Nanobody design against a roadblock/LC7 domain protein

The target is a roadblock/LC7 domain-containing protein from Flavobacteriaceae.

Target sequence: MHPLLQISMIDLNKLKEETGANIVVIADKDGKIIDSINTEYSKNLALMGQAAFSMCNNLLNDISSSSLDQLIARSADNYFIVNKIKSDNLVLIASDNLSRFGLVLKYMNSINNKY

Starting nanobody, numbered sequentially along the chain: QVQLVESGGGLVQAGGSLRLSCAASRSISIIFLMGWYRQAPGKQRELVADITDDGDPRYADSVKGRFTIARDNAKNTAYLQMNSLKPEDTAVYYCNAFTDDPDDPDLWGQGTQVTVSS

Modelled complex:
């Protein structure tokens, strides 16, 4: 199956409900939205998420010659996670529900090798 | 193919108790979340309770303090203890599991009827 077809089968509304995430976005390597719950609201988030991921990837590469798989950012009351998956697409999840952070992290770690 | 096997429904008087069980038929996948949704006639399916594999429960406001969800990861089984049942708890209760299987990440049981009489 083509990797993009696999990603299109992720039910974003269900994922949002189960994780308590506020935002779920799938974007390509350039930050163009492939799927999201609210496309208009999510366009800037996808672009900013891709830019942040790319900058952190460049930094990691300069430090260690390694490529970035996952970016995690957390404040006192919010977090977001951006994963690069096999297709070089990005999955961004953002949430103010810190009690489910562990669930979201486990899910995000599980999809890198399956999508 | 993994299936969810449900048990424990039935008819009970108001104020009574029931215990629902839900077990995965095979222990092949990581199950991030197990829980129950319920659906009364003419209404949308709603979350009742769920629990993560780390044991972090979540409850609908309408059942807090009356229902307790628990999970046995070794058996891939969840339990919903329903106490102080009210007629408004009458519904079909569906077990649900969120798994790491990309082909079937969202498993549902067939549902069990819970009926609470006045």
């Amino acid at each position: 199956m083509h990797p993009l077809l696999q990603i299109s089968m992720i039910d974003l509304n269900k994922l949002k409900e189960e994780t308590g995430a506020n935002i779920v976005v799938i974007a390509d390597k350039d930050g163009k939205i492939i799927d999201s719950i609210n496309t208009e609201y999510s366009k800037n988030l996808a672009l900013m998420g891709q830019a942040a991921f790319s900058m952190c990837n460049n930094l990691l590469n300069d430090i260690s010659s390694s490529s970035l798989d996952q970016l995690i950012a957390r404040s006192a009351d919010n977090y977001f996670i951006v994963n690069k998956i096999k297709s070089d697409n990005l999955v961004l999840i953002a949430s103010d529900n810190l009690s489910r952070f562990g669930l979201v992290l486990k899910y995000m770690n599980s999809i890198n090798n399956k999508y | 193919q993994v299936q969810l096997v449900e048990s424990g429904g039935g008819l009970v008087q108001a104020g009574g108790s029931l215990r629902l069980s839900c077990a995965a038929s095979r222990s092949i996948s990581i199950i991030f979340l197990m829980g129950w949704y319920r659906q009364a006639p003419g209404k949308q399916r709603e979350l009742v309770a769920d629990i993560t594999d780390d044991g972090d429960p979540r409850y609908a406001d309408s059942v807090k303090g009356r229902f307790t969800i628990a999970r046995d990861n070794a058996k891939n089984t969840a339990y919903l203890q329903m106490n102080s049942l009210k007629p408004e708890d009458t519904a079909v209760y569906y077990c649900n599991a969120f798994t790491d299987d990309p082909d079937d990440p969202d498993l549902w049981g067939q549902g069990t009827q819970v009926t609470v009489s006045s």

All structures and binding changes here are computed predictions, not laboratory measurements.

The first design combines D53K in CDR2 with P102V in CDR3, and it is expected to be a much weaker binder than the starting nanobody, our initial baseline. Binder Asp53 originally forms a salt bridge with target Lys106, while binder Pro102 rests against target Lys114 and Tyr115. The variant has no reliable modelled pose. Lysine at 53 would face another positive charge, a plausible cause, but the two replacements cannot be judged separately.

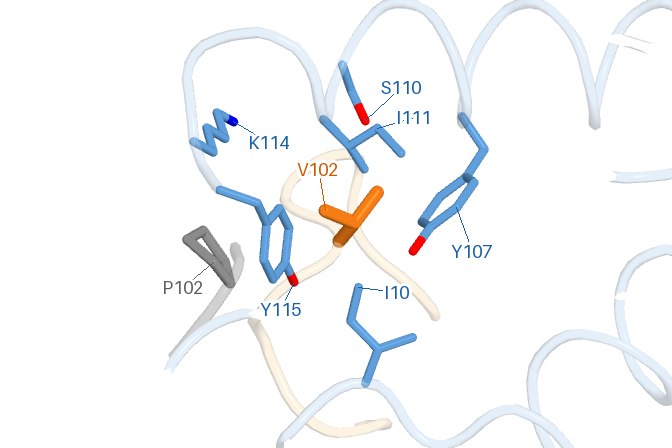
P102V overlaid on the baseline pose near target Tyr107, Lys114 and Tyr115, with the old side chain gray, the new one orange and target residues blue. Throughout, dashed lines are the polar contacts of just the one model drawn; the description keeps to bonds found in a majority of the models.

Pairing R58Q in CDR2 with P102G is expected to enhance affinity greatly. Binder Arg58 hydrogen-bonds to the backbone of target Glu17, but lies against the like-charged target Arg100. Neutral Gln58 keeps both contacts and adds a hydrogen bond to the backbone of target Glu18. Gly102 gives up proline's packing and only grazes target Lys114.

The surrounding interface also shifts. Binder Leu33 reaches target Leu103, binder Tyr37 gains contacts with target Lys14 and Glu18, and binder Phe32 loses its packing on target Leu103, Tyr107 and Ser110. Relief of charge repulsion and a more flexible CDR3 could each contribute. This design becomes the baseline.

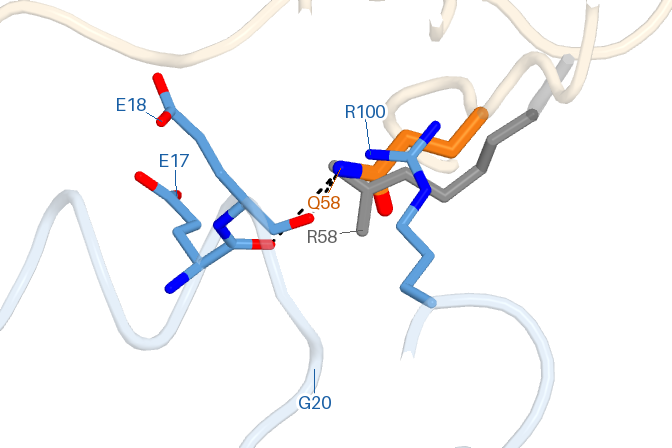
R58Q beside target Glu17, Glu18 and Arg100.

With Q58H and G102P, the nanobody is far less likely to bind, by the model. No dependable pose emerges. Histidine may be unable to reproduce the hydrogen bonds of Gln58 to the target backbone, or the restored proline may constrain CDR3 unfavorably. Both replacements are discarded.

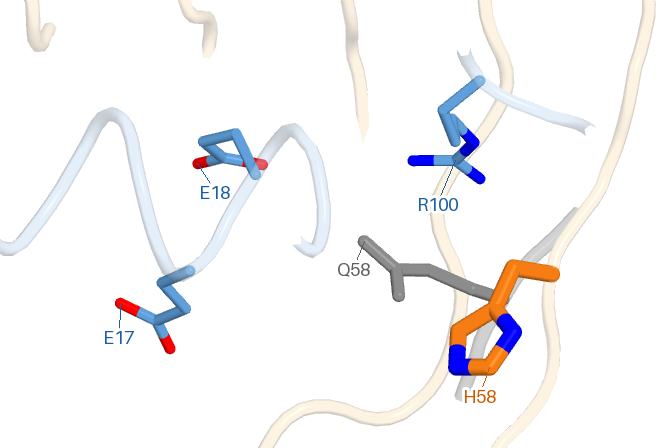
Q58H with target Glu17, Glu18 and Arg100.

The next design carries L33Y in CDR1 along with G102Y, and it ranks far lower than the baseline. Binder Leu33 fits against target Glu18 and Leu103, whereas Gly102 hardly meets the target. A large ring might crowd either site, but the model cannot place this variant with confidence, so the cause stays open.

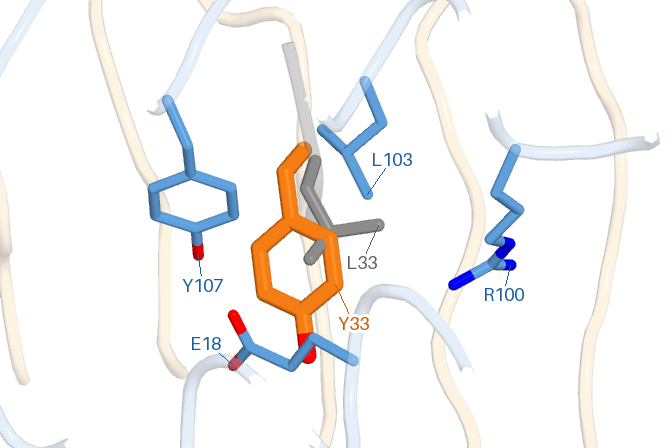
L33Y superimposed on the baseline pose, among target Glu18, Arg100, Leu103 and Tyr107.

D50N, a single replacement in CDR2, is computed to be favorable. Binder Asp50 makes a salt bridge with target Arg100, but it also sits near the negative target Glu18. Asn50 has nearly the same shape without the charge and holds Arg100 through a hydrogen bond, and binder Gln58 now hydrogen-bonds to that arginine too. The likely lesson is that a salt bridge can be worth trading away when its charge repels a neighbor. The baseline now carries D50N, R58Q and P102G.

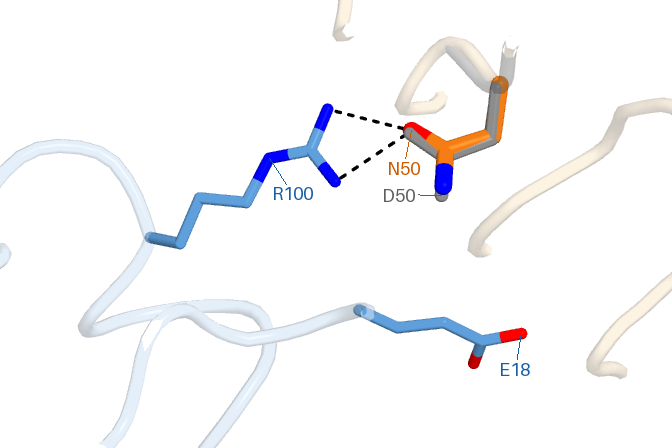
D50N near target Glu18 and Arg100.

F32Y in CDR1 is expected to leave affinity about the same. Both phenylalanine and tyrosine lie against target Lys106, whose long hydrocarbon stem offers a surface for a ring. The added hydroxyl finds no new target partner, and the baseline keeps Phe32.

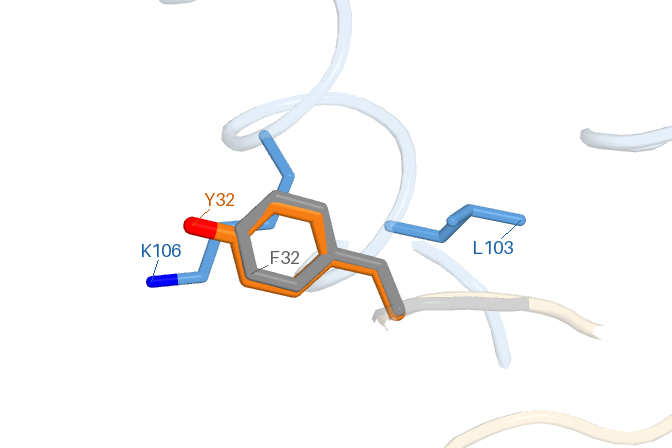
F32Y next to target Leu103 and Lys106.

A design with I51L in CDR2 ranks level with the baseline. Binder Ile51 only brushes target Arg100, and Leu51 makes no consistent contact with the target. Binder Gln58 also stops packing on Arg100, at no evident cost. Position 51 seems peripheral to the interface, and the replacement is not kept.

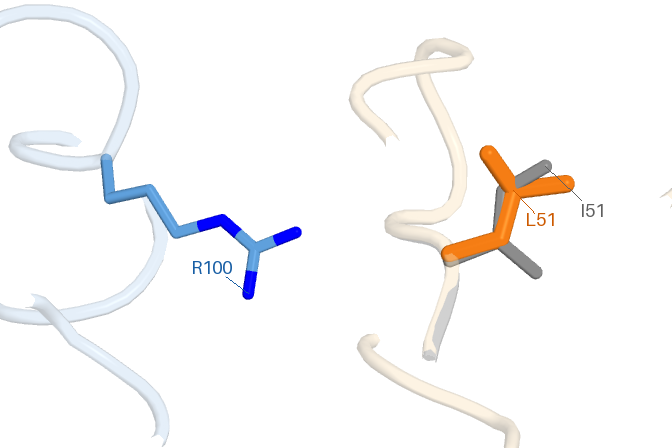
I51L with target Arg100.

Together, P57Q in CDR2 and F98Y in CDR3 are expected to reduce affinity. Binder residue 57 scarcely reaches target Arg100 in either form. In the baseline, binder Phe98 spreads across target Leu103, Lys106, Tyr107 and Ser110, all on one helix. Tyr98 hydrogen-bonds to Ser110 but retains packing only on Tyr107 and Ser110, and binder Gln58 loses its packing on target Arg100. The contacts point toward position 98, although this pair alone cannot establish that.

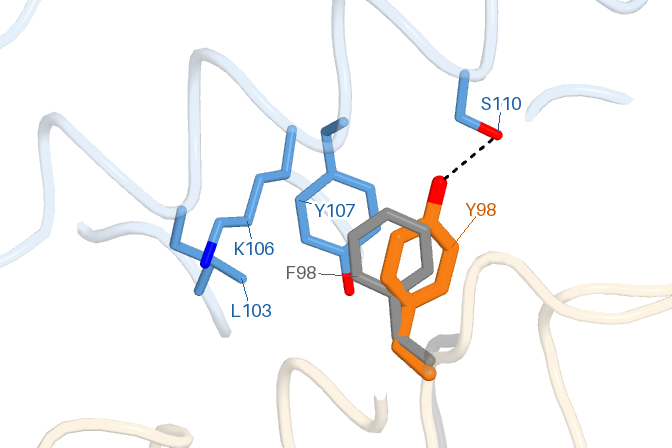
F98Y against target Leu103, Lys106, Tyr107 and Ser110.

G102E is computed to be neutral. An acidic side chain might seem a good match for target Lys114, but binder Glu102, like the glycine, makes only glancing contact and forms no salt bridge. The result suggests that glycine's special flexibility is not essential here. The baseline is unchanged.

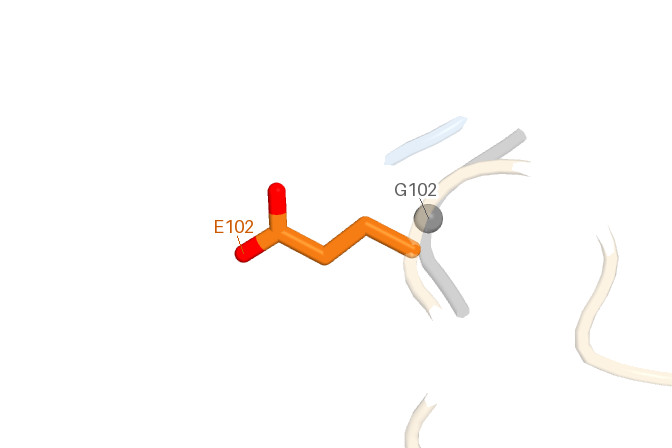
G102E, with no target residue close enough to be drawn.

Combining F32Y with Q58G gives a design about as likely to bind as the baseline, by the model. Binder Tyr32 again rests on target Lys106. Gly58 loses the glutamine's hydrogen bonds to the target's Glu17 backbone and Arg100, along with its packing on Arg100, while binder Asp56 gains a hydrogen bond to target Ser99. Since F32Y alone is neutral, the Gln58 side chain appears dispensable. Any earlier benefit at this position may therefore owe more to removing arginine than to adding glutamine. Neither replacement is adopted.

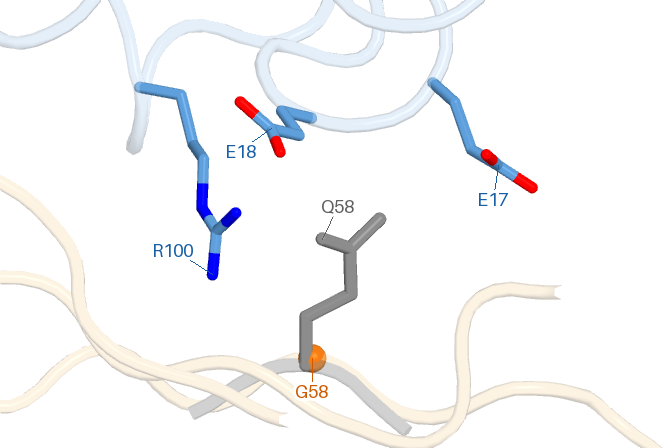
Q58G beside target Glu17, Glu18 and Arg100.

When F32Y is joined with G102E, predicted affinity again holds steady. Binder Tyr32 keeps the contact with target Lys106, and binder Glu102 merely skims target Asn113 and Lys114. Two individually neutral replacements bring no joint benefit here, so the baseline stands.

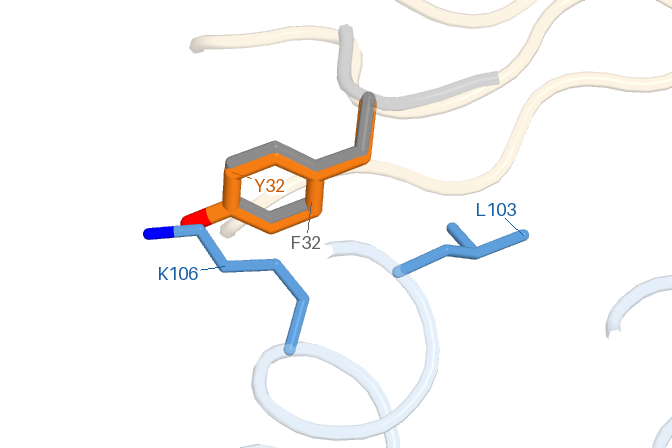
F32Y near target Leu103 and Lys106, in the design that also carries G102E.

L33P is expected to make a much weaker binder. Binder Leu33 spans target Glu18 and Leu103, but the shorter proline reaches only Leu103. Binder Phe98 also loses its hold on target Leu103 and Lys106, and new packing of binder Pro105 on target Lys114 does not make up for this. Leucine probably helps seat the neighboring hydrophobic contacts, and proline may additionally distort the CDR1 backbone.

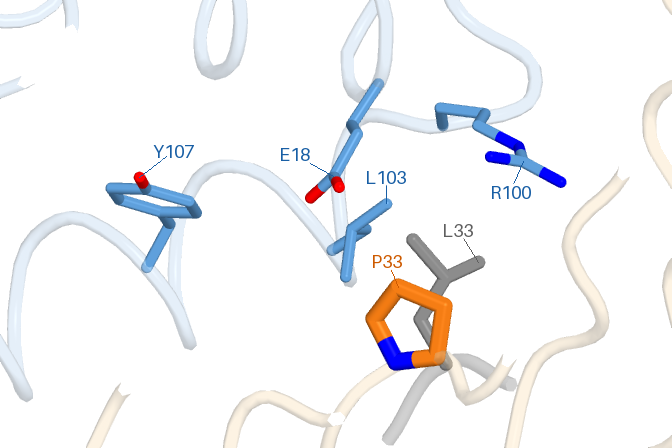
L33P among target Glu18, Arg100, Leu103 and Tyr107.

I30N and F32Y, both in CDR1, leave the ranking essentially unchanged. Binder residue 30 has no lasting target contact as either isoleucine or asparagine, and Tyr32 packs on target Lys106 as before. Being in a CDR does not by itself make a residue part of the interface. The baseline is retained.

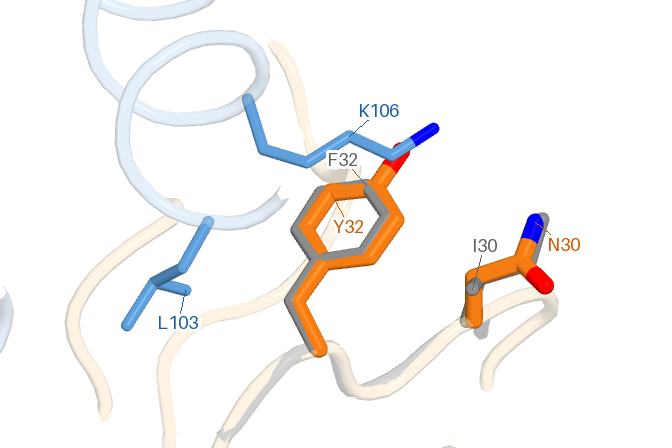
The I30N and F32Y design, with target Leu103 and Lys106.

The pair F32Y and I51D is computed to be neither favorable nor unfavorable. Binder Asp51 does not engage target Arg100, despite the opposite charge, and even isoleucine's faint contact disappears. Binder Tyr32 stays on target Lys106, and binder Asp56 picks up a hydrogen bond to target Ser99. Position 51 probably points its side chain away from the target, and this pair is also set aside.

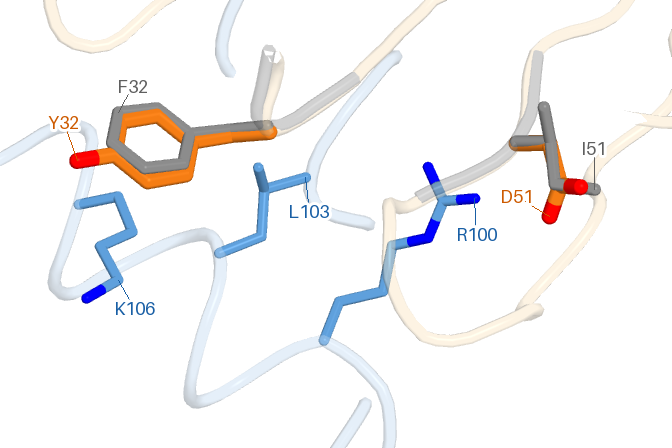
F32Y and I51D, with target Arg100, Leu103 and Lys106.

F98Y on its own ranks lower than the baseline. Once more, binder Tyr98 gains a hydrogen bond to target Ser110 while losing contact with target Leu103 and Lys106. This replacement is thus enough to produce a predicted loss without P57Q. Accommodating the hydroxyl seems to shift the ring, and the new bond apparently does not repay the lost packing.

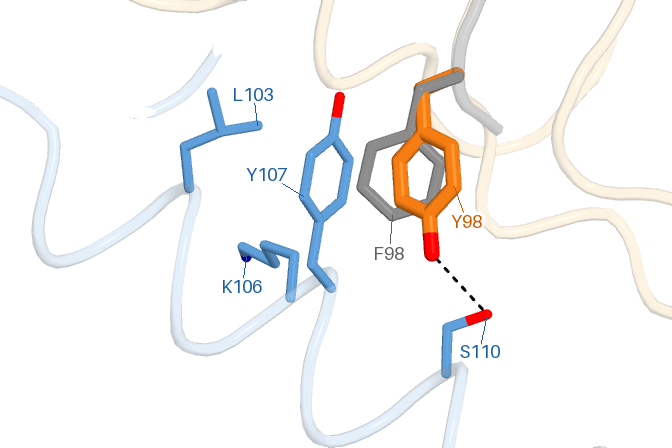
F98Y alone, facing target Leu103, Lys106, Tyr107 and Ser110.

F32L is expected to reduce affinity sharply. Binder Leu32 still packs on target Lys106, and binder Asp56 adds a hydrogen bond to target Ser99, so the contacts do not explain the loss. Because tyrosine is tolerated and leucine is not, a reasonable inference is that the position needs an aromatic ring, perhaps to cover the lysine or to support the binder's own loops.

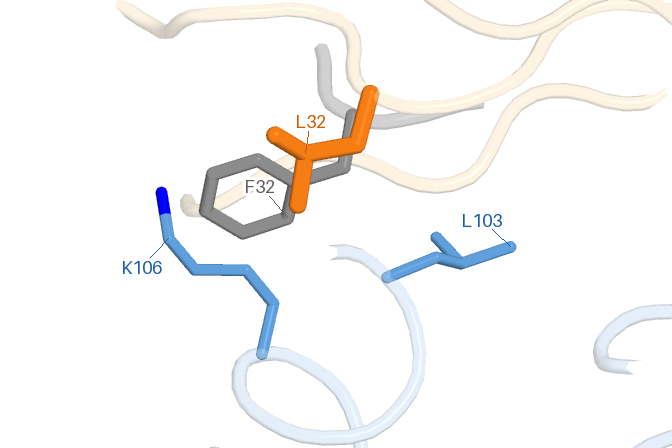
F32L beside target Leu103 and Lys106.

A design with L33M and the CDR2 replacement T52G is computed to be strongly unfavorable. Binder Met33 keeps leucine's contacts with target Glu18 and Leu103 and extends to Arg100, which binder residue 52 only grazes before and after. Binder Asp53 gains a salt bridge to target Lys106 and binder Asp56 a hydrogen bond to target Ser99, while binder Gln58 loses its packing on Arg100. These contacts, mostly gains, do not account for the outcome. Added flexibility from methionine or glycine is a possibility, but neither is tested alone.

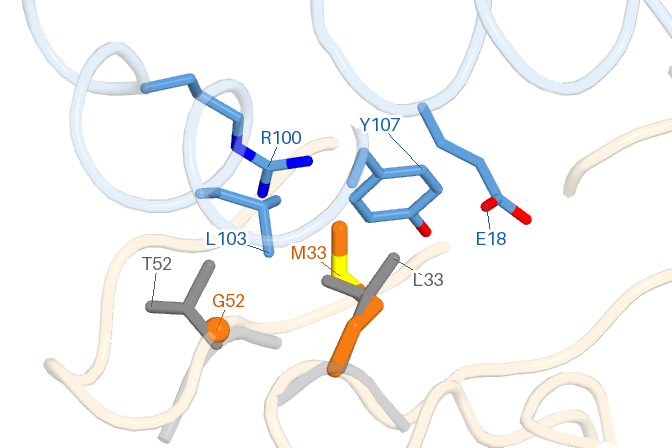
L33M and T52G, with target Glu18, Arg100, Leu103 and Tyr107.

N50K makes the nanobody much less likely to bind, by the model. Binder Asn50 hydrogen-bonds to target Arg100, whereas the lysine variant yields no trustworthy pose. Although lysine could in principle pair with target Glu18, it would bring a longer, positive side chain up to Arg100. Of the residues tried between these opposite target charges, the small neutral one fares best.

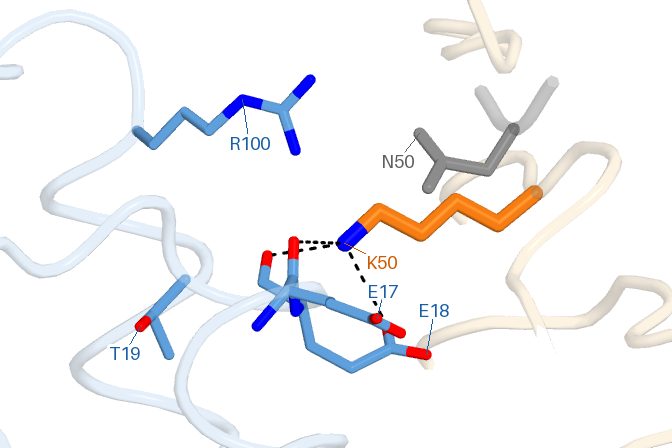
N50K near target Glu17, Glu18 and Arg100.

The best design overall carries D50N, R58Q and P102G. It is expected to be a much stronger binder than the starting nanobody, and its interface is modelled with confidence.

Final sequence: QVQLVESGGGLVQAGGSLRLSCAASRSISIIFLMGWYRQAPGKQRELVANITDDGDPQYADSVKGRFTIARDNAKNTAYLQMNSLKPEDTAVYYCNAFTDDGDDPDLWGQGTQVTVSS

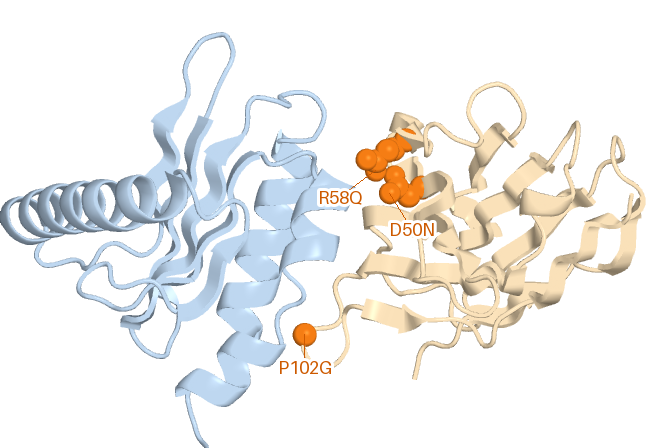
The final complex, with the target pale blue, the binder pale orange and the side chains that differ from the start as orange spheres.

For this target, the predictions favor close packing against the helix bearing Leu103, Lys106, Tyr107 and Ser110. On the binder, that means phenylalanine at 98, leucine at 33 and an aromatic ring, either phenylalanine or tyrosine, at 32. Tyrosine at 98, proline at 33 and leucine at 32 are best avoided, and every design that replaces Leu33 ranks far lower.

Around target Glu17, Glu18 and Arg100, the predictions favor neutral binder residues: asparagine at 50, and glutamine or even glycine at 58. Charge at 50 is disfavored, especially lysine, and arginine at 58 is probably a liability. Binder Asp56 supplies the salt bridge to target Arg100, while binder Tyr37, Asn96, Asp106 and Trp108 gather around target Lys14, though none of these positions is varied. Binder positions 30 and 51 tolerate the replacements tried, and 102 accepts glycine or glutamate. Throughout, the predictions favor preserving the packing and avoiding like-charge neighbors over simply adding hydrogen bonds.